The target is an Oxo-4-hydroxy-4-carboxy-5-ureidoimidazoline decarboxylase domain-containing protein from Mycobacteriales.

Target sequence: MVMHKGIGLERFNSLPRTRAIHALYSCCCSVTWAEKVADGRPYPDRAALLKAAEVELPALSEADRDRLFDSFVRQEFTERTTELLTRLTRERINRLLGPSDGYPEY

Starting antibody Fv, numbered sequentially along each chain: VH: EVQLVQSGAEVKKPGASVKVSCKASGYTFTNSVFHWVRQAPGQGLEWIGGIYPDLNLTVYRRKFQGRVTMTADTSTSTVYMELSSLRSEDTAVYYCARYSIDSPRAVWGQGTLVTVSS VL: DVQVTQSPSSLSASVGDRVTITCRSSQSLSSEWLPDPLSWYLHKPGKAPQLLIYEASTRASGVPDRFSGSGSGTDFTLTISSLQPEDFATYYCMQNLNMAWTFGQGTKVEIK

Predicted complex (target, then binder):
Amino acid sequence: MVMHKGIGLERFNSLPRTRAIHALYSCCCSVTWAEKVADGRPYPDRAALLKAAEVELPALSEADRDRLFDSFVRQEFTERTTELLTRLTRERINRLLGPSDGYPEY
Amino acid sequence: EVQLVQSGAEVKKPGASVKVSCKASGYTFTNSVFHWVRQAPGQGLEWIGGIYPDLNLTVYRRKFQGRVTMTADTSTSTVYMELSSLRSEDTAVYYCARYSIDSPRAVWGQGTLVTVSS
Amino acid sequence: DVQVTQSPSSLSASVGDRVTITCRSSQSLSSEWLPDPLSWYLHKPGKAPQLLIYEASTRASGVPDRFSGSGSGTDFTLTISSLQPEDFATYYCMQNLNMAWTFGQGTKVEIK
């Protein structure tokens, strides 16, 4: 049986801290970022989570950014690369949450 | 069914450039990426790179960096890929494909044959 | 860099046969939290590639039930339960874990 992925915001807000950090690390490979975003819970809506996640992205180290990009596509780390990281992280958070209520398998 | 519509076949000489267009009728550019993929005769599919039109941000495979330029024109809902310094190895069918965060599946254009010969 | 390798490179089968194609990734594509970023495409000469399966096992809209995807981690499988004449094509797996798309080398399925 295929398990659908998409935890939903309410269940994400209720995760134990270590589990929330682990889930957020899957969206952006930075423990510091994941801790800050997890510690901002509970979020009232998806937009609030996304905004909190985005506010913390400019502080990522060069090492953190390197873990997110293939060497073949990396051109330079600039303000525009930060914009792309933001887009990728938004996409992954949206996939983490899935539909607005999440999948019932959770 | 809405599809991406690409420009017609091109014949070019070595050293020239080609610019292929991909018109995305009925799609928004917001939160979209347009990928370009080619298939040379007898070869598999090869990813070239992509453009995020709402950010005007491009990502190229290293093999093509320096020879490829991708652009977008929001007013005509069209993305472009230009490949310069053409070689016979660049003979291929070139495809555009659109991906959006609202759908995990890409929609593909019909392909554009580019032939590079003396 | 994430690479994917298909097996076999080609195969011949009869209408009605069960066909299995495998795709192996150089690193795990699986996550506890996120869907596996592995897709299967069908490609015929003169036509655009057609998405069959995305997120390892989800059938794209309009794709017949005879197509199924399975697997996780580094090993993924496309299965055609009963091969039809229109299934003669080249099949590709594709990963998009980060941003770059990487296609397998393709598996040509010939009907005999």

Every structure and binding effect described here is a computer prediction, not a measurement.

## Design 1

What do heavy-chain L55I and light-chain E32F and N98L do to the starting template?

Prediction: Computed binding goes down, and the template stays. Light-chain Phe32 cannot keep the glutamate's salt bridge to target Arg19, and light-chain Leu98 trades a hydrogen bond to target Arg92 for packing against Leu68, Phe69 and Asp70. Heavy-chain Ile55 loses contact with target Glu83. The lost polar interactions may outweigh the added packing.

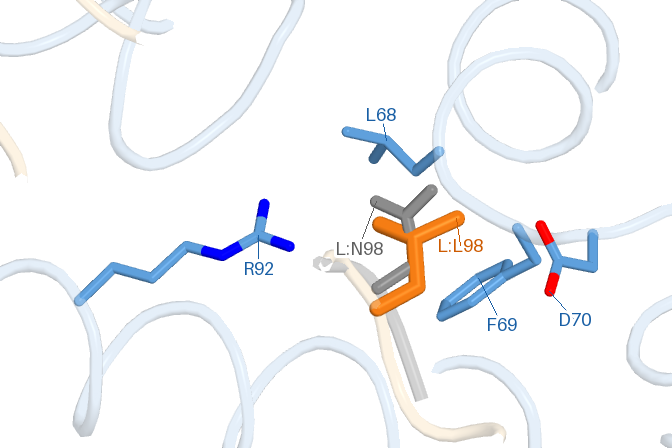
Light-chain N98L, old side chain in gray and new in orange, with target Leu68, Phe69, Asp70 and Arg92 in blue. Only one of the repeated predictions is pictured each time, with dashes for its possible hydrogen bonds; the text counts only contacts that most of the models share.

## Design 2

How does heavy-chain N31K fare with light-chain S31F and W33F?

Prediction: The modelled interface deteriorates. In CDR-L1, Trp33 lies against target Leu15, Arg19, His22, Ala23, Ser26 and Leu96, hydrogen-bonding to His22. The smaller phenylalanine covers less and cannot form that bond, a plausible cost. Light-chain Phe31 meets target Ser26 but loses a backbone hydrogen bond to Lys5, while heavy-chain residue 31 only grazes target Arg87 either way.

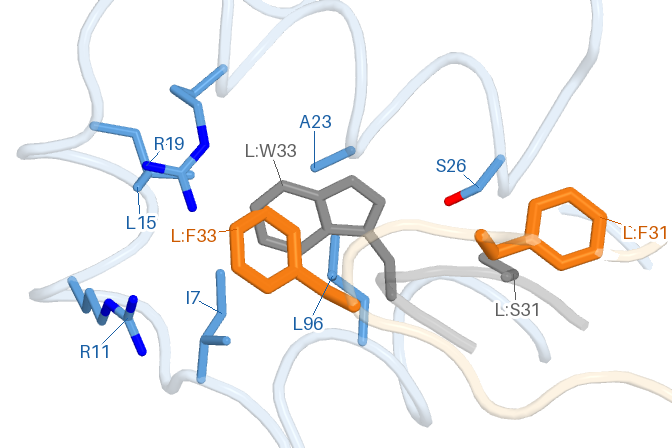
Light-chain W33F and S31F, with target Ile7, Leu15, Arg19, Ala23, Ser26 and Leu96.

## Design 3

What follows from heavy-chain L57Y alone?

Prediction: Computed binding goes up, and this design becomes the template. In CDR-H2, Tyr57 keeps the leucine's contact with target Leu84 and loses Arg80, which does not explain the gain. The benefit may arise elsewhere: heavy-chain Ile101 now reaches target Arg87, and hydrogen bonds join heavy-chain Asp102 to target Asn94 and light-chain Thr58 to target His4, although others break.

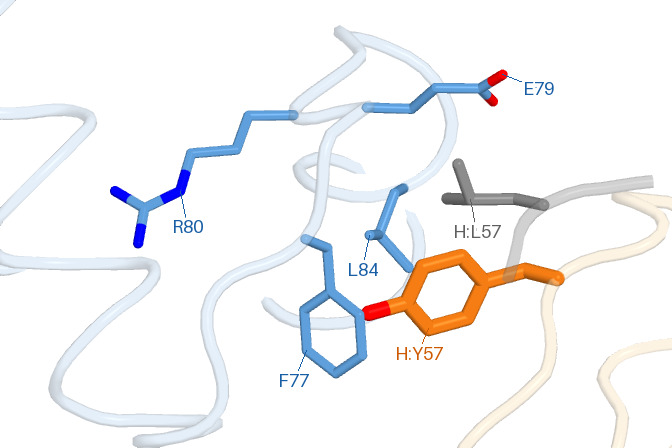
Heavy-chain L57Y, with target Phe77, Glu79, Arg80 and Leu84.

## Design 4

What happens with heavy-chain Y52F, Y57L and P104S plus light-chain N98L?

Prediction: The combination is predicted to be neutral and is not kept. The binder shifts, with heavy-chain Phe52 adding target Leu84, heavy-chain Leu57 adding target Arg80 and Glu83, and heavy-chain Ser104 hydrogen-bonding to target Arg95. Light-chain residue 98 moves from target Phe72 to Leu68, Phe69 and Asp70. The three contacts gained in design 3 disappear, perhaps cancelling these additions.

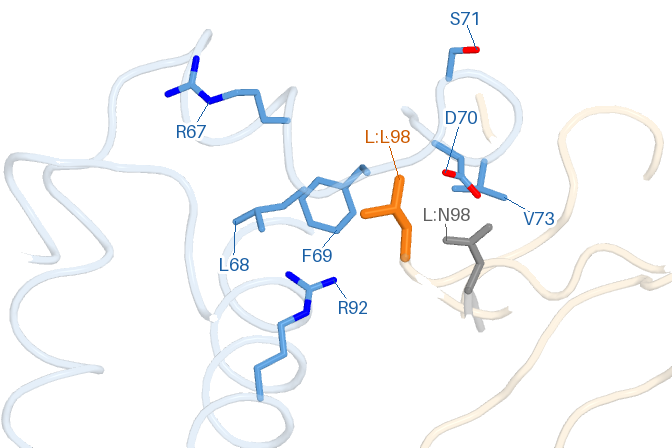
Light-chain N98L, with target Leu68, Phe69, Asp70 and Arg92.

## Design 5

What is the effect of three new charges, heavy-chain Y52D and light-chain L97E and A100K?

Prediction: Together they are predicted to stabilize the complex, and all enter the template. In a shifted pose, heavy-chain Asp52 forms a salt bridge with target Arg87, where tyrosine offered only packing. Two CDR-L3 positions that lacked stable contacts now engage. Light-chain Glu97 pairs with target Arg92 and Arg95, and its backbone hydrogen-bonds to Gln75. Light-chain Lys100 rests against target Gln75 and Phe77 and bonds to the Glu76 backbone. Acidic side chains appear to suit this arginine-rich helix, though no edit can be credited alone.

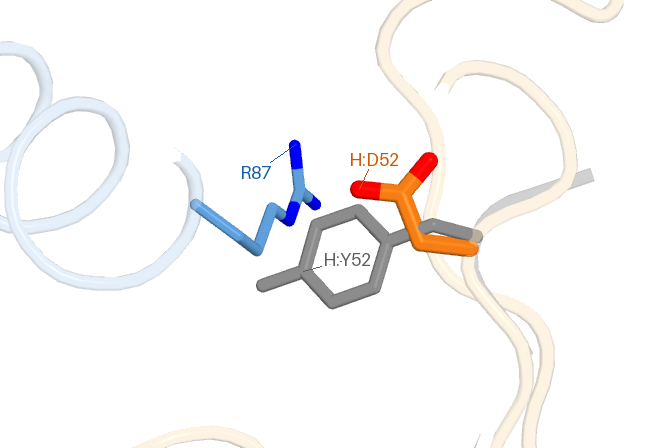
Heavy-chain Y52D beside target Arg87, with the old binder laid onto the new pose.

## Design 6

How does the template respond to heavy-chain D102Y?

Prediction: Computed binding drops sharply. In CDR-H3, Asp102 hydrogen-bonds to both the backbone and side chain of target Ser100. Tyrosine instead packs against and bonds to target Arg90, and light-chain contacts with target Lys5, Tyr103 and Tyr106 are lost. This lone edit suggests that a compact carboxylate helps secure the target's C-terminal loop.

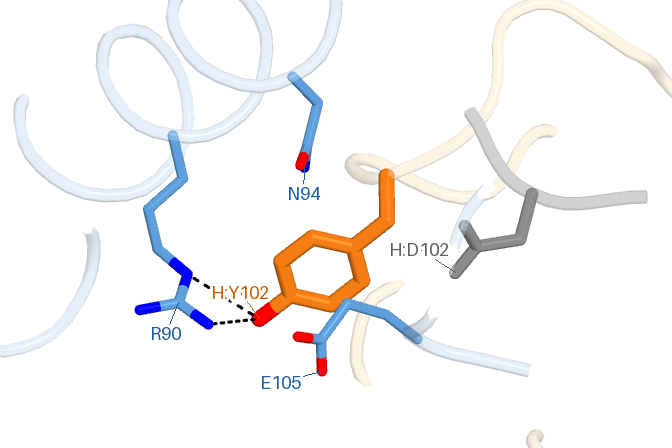
Heavy-chain D102Y near target Arg90, Asn94 and Glu105, with the old binder laid onto the new pose.

## Design 7

What does light-chain M99L do?

Prediction: Computed binding is essentially unchanged, so the template keeps its CDR-L3 methionine. That side chain only brushes target Arg87, Leu88 and Glu91. Leucine, similarly hydrophobic, sits more closely against the first two, apparently adding little.

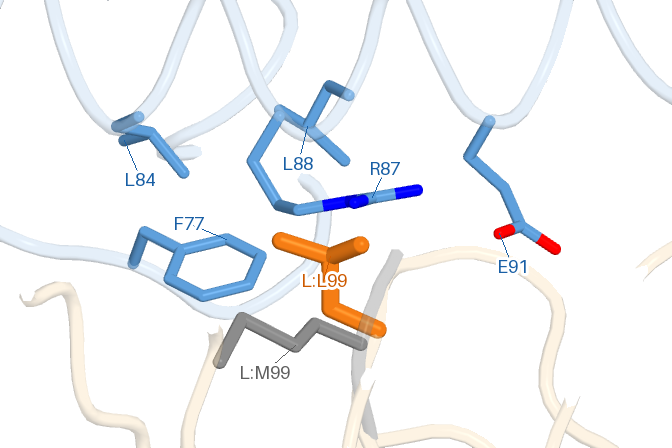
Light-chain M99L, with target Arg87, Leu88 and Glu91.

## Design 8

What comes of heavy-chain N31D with light-chain E32L, W33F and N98L?

Prediction: The set is predicted to be deleterious. Heavy-chain Asp31 gains salt bridges to target Arg87 and Arg90, but the pose shifts and the light chain gives up much. Its Leu32 loses the bridge to target Arg19, its Phe33 retains only target His22, Ala23 and Ser26, and its Leu98 loses hydrogen bonds to target Val73 and Arg92. Light-chain Glu97 also loses both salt bridges. The new charge pairs seem insufficient to compensate.

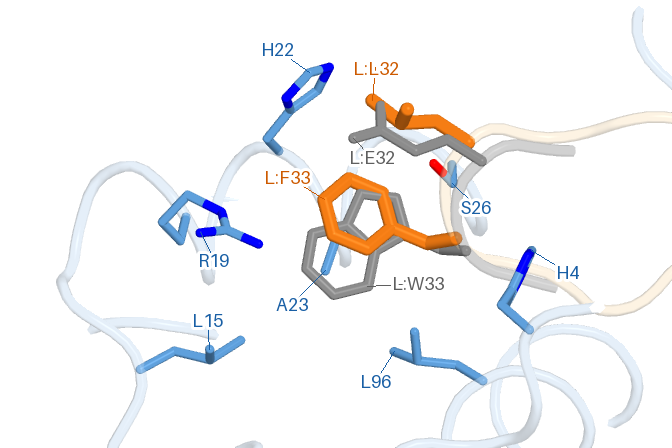
Light-chain W33F and E32L, with target Leu15, Arg19, His22, Ala23, Ser26 and Leu96.

## Design 9

How do heavy-chain I101Q and R105M combine with light-chain W33Q and N98W?

Prediction: They are predicted to destabilize the complex severely. Light-chain Gln33 loses the tryptophan's packing against target Leu15, Arg19 and Leu96, suggesting that a polar amide covers this patch poorly. Light-chain Trp98 exchanges the asparagine's hydrogen bonds for packing along the target helix from Leu84 to Glu91. Heavy-chain Gln101 gains hydrogen bonds to target Arg87 and Asn94, while heavy-chain Met105 loses a faint contact with target Pro99.

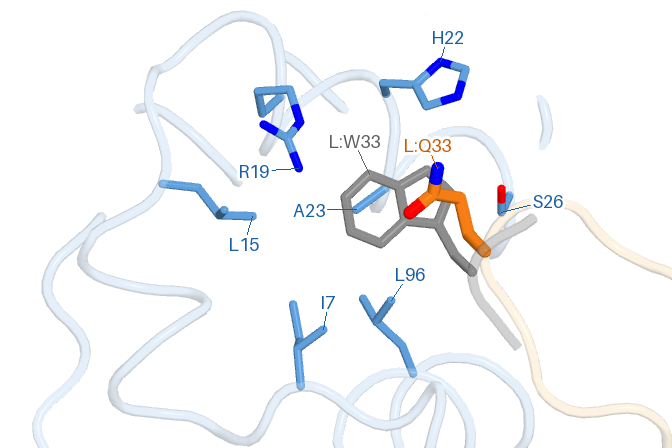
Light-chain W33Q, with target Leu15, Arg19, His22, Ala23, Ser26 and Leu96.

## Design 10

What about the light-chain framework edit Y54K?

Prediction: The modelled interface deteriorates. The tyrosine skims target Tyr103 and Pro104, whereas lysine lies against Pro99. Light-chain Arg59 loses its packing with target Tyr106, but other contacts form, so the cause is unclear.

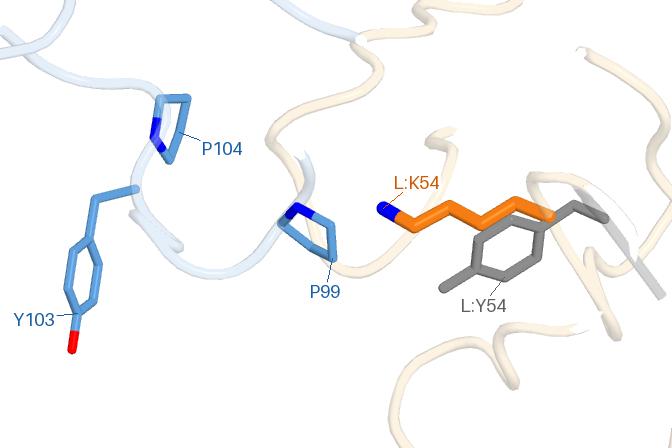
Light-chain Y54K, with target Pro99, Tyr103 and Pro104.

## Design 11

What results from heavy-chain L55I and R105Y with light-chain E97D?

Prediction: Computed binding falls steeply. The shorter light-chain Asp97 keeps both salt bridges and adds one to target Arg74, but loses the backbone hydrogen bond to Gln75. Heavy-chain Ile55 adds target Glu83, and heavy-chain Tyr105 loses the arginine's marginal contact with target Pro99. These changes do not account for so large a drop.

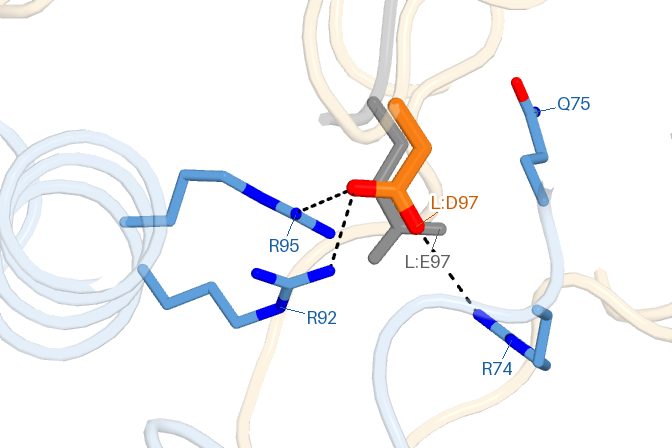
Light-chain E97D, with target Arg74, Gln75, Arg92 and Arg95.

## Design 12

How do heavy-chain L55H, I101V and R105F fare?

Prediction: They are predicted to be strongly deleterious. In the template, heavy-chain Leu55 contacts target Arg87, heavy-chain Ile101 contacts target Asn94 and Gly98, and heavy-chain Arg105 just reaches target Pro99. The variant cannot be placed reliably on the target, so its contacts offer no explanation.

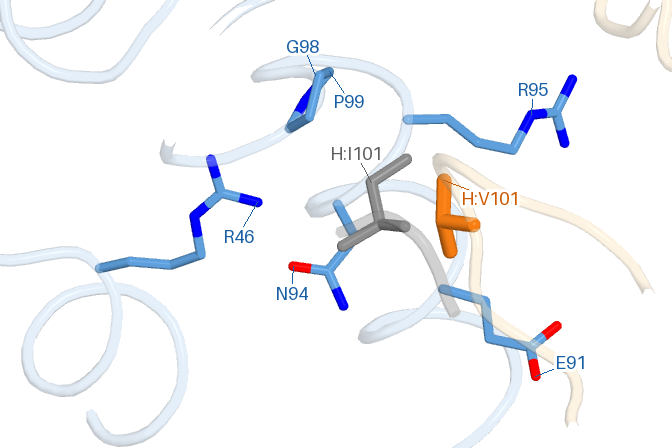
Heavy-chain I101V near target Asn94, Gly98 and Pro99, with the variant laid onto the template's pose.

## Design 13

What happens with heavy-chain L55Y and Y57L plus light-chain S31F and M99I?

Prediction: The modelled interface improves, and all four edits join the template. Heavy-chain Tyr55 leaves target Arg87 to lie across Glu83, Thr86 and Arg90 and hydrogen-bond to Glu54. Heavy-chain Leu57 keeps target Leu84 and picks up Arg87. Light-chain Phe31 swaps a backbone bond to target Lys5 for packing against Phe72 and Arg92, and light-chain Ile99 contacts target Phe77 while its backbone bonds to Glu91.

Broader packing may outweigh the lost salt bridge between light-chain Glu32 and target Arg19. S31F and Y57L appeared earlier without an overall gain, so their value may depend on context.

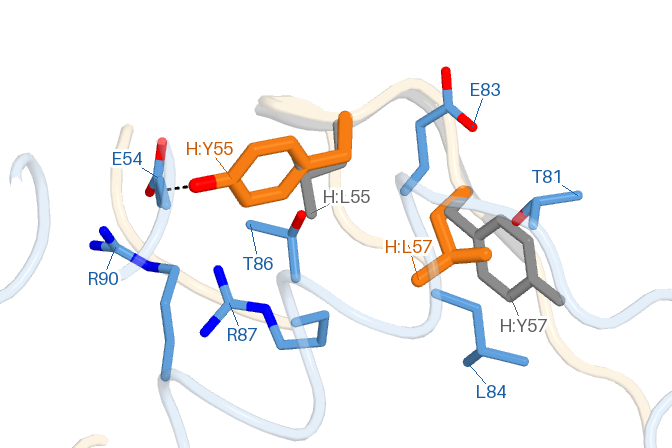
Heavy-chain L55Y and Y57L, with target Glu54, Glu83, Leu84, Thr86, Arg87 and Arg90.

## Design 14

What do heavy-chain V59I and light-chain W33Q, R59Y and K100S do together?

Prediction: They are predicted to destabilize the complex greatly. The pose shifts, and light-chain Gln33 holds only target His22, where tryptophan covered Ile7, Leu15, Arg19, Ala23 and Leu96. Heavy-chain Ile59 and light-chain Ser100 both lose target Phe77, and light-chain Tyr59 loses a backbone hydrogen bond to target Tyr106. Reduced hydrophobic burial is a likely contributor.

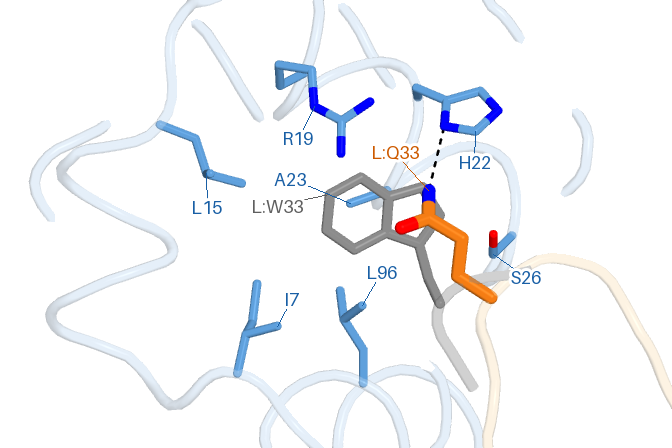
Light-chain W33Q, with target Ile7, Leu15, Arg19, His22, Ala23 and Leu96.

## Design 15

How does heavy-chain Y55I fare with light-chain W33F and N98L?

Prediction: The modelled interface deteriorates markedly. As the binder shifts, heavy-chain Ile55, lacking a hydroxyl, loses the bond to target Glu54. Light-chain Phe33 no longer reaches target Ile7 or Leu15, and light-chain Leu98 loses the amide's bond to the target Val73 backbone. Heavy-chain Asp102 also loses a bond to target Ser100. These losses probably accumulate.

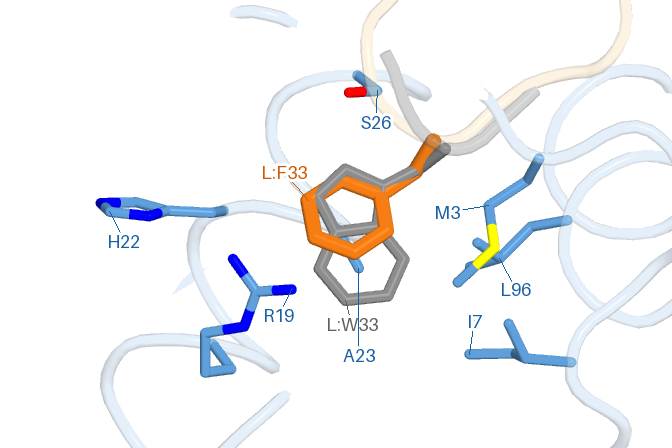
Light-chain W33F, with target Ile7, Arg19, His22, Ala23 and Leu96.

## What the predictions favor

Design 13 is the best overall, with far better computed binding than the start. It carries heavy-chain Y52D and L55Y and light-chain S31F, L97E, M99I and A100K, with heavy-chain residue 57 back at leucine.

Final sequence: VH: EVQLVQSGAEVKKPGASVKVSCKASGYTFTNSVFHWVRQAPGQGLEWIGGIDPDYNLTVYRRKFQGRVTMTADTSTSTVYMELSSLRSEDTAVYYCARYSIDSPRAVWGQGTLVTVSS VL: DVQVTQSPSSLSASVGDRVTITCRSSQSLSFEWLPDPLSWYLHKPGKAPQLLIYEASTRASGVPDRFSGSGSGTDFTLTISSLQPEDFATYYCMQNENIKWTFGQGTKVEIK

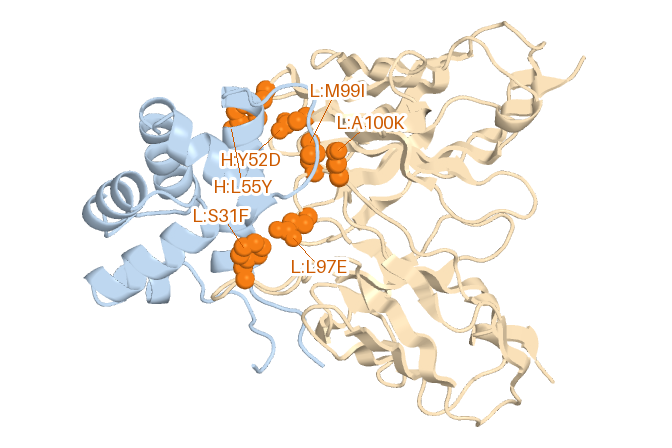
The final complex, target in pale blue and binder in pale orange, with side chains that differ from the start as orange spheres.

The predictions favor acidic side chains facing the target's arginine-rich helix: heavy-chain Asp52 at target Arg87, and light-chain Glu97 at target Arg92 and Arg95. They favor aromatics on either side, with light-chain Trp33 over target Leu15, Ala23 and Leu96, light-chain Phe31 at target Phe72, and heavy-chain Tyr55 reaching target Glu54. Small polar residues supply hydrogen bonds, from heavy-chain Asp102 to target Ser100 and light-chain Asn98 to target Val73, while the aliphatic portions of light-chain Ile99 and Lys100 suit target Phe77.

Single edits argue against tyrosine at heavy-chain 102 and lysine at light-chain 54. Other cautions come from combined edits and are less certain: every design replacing light-chain Trp33 or heavy-chain Arg105 has lower computed binding, and none with a hydrophobic residue at light-chain 98 improves on its template.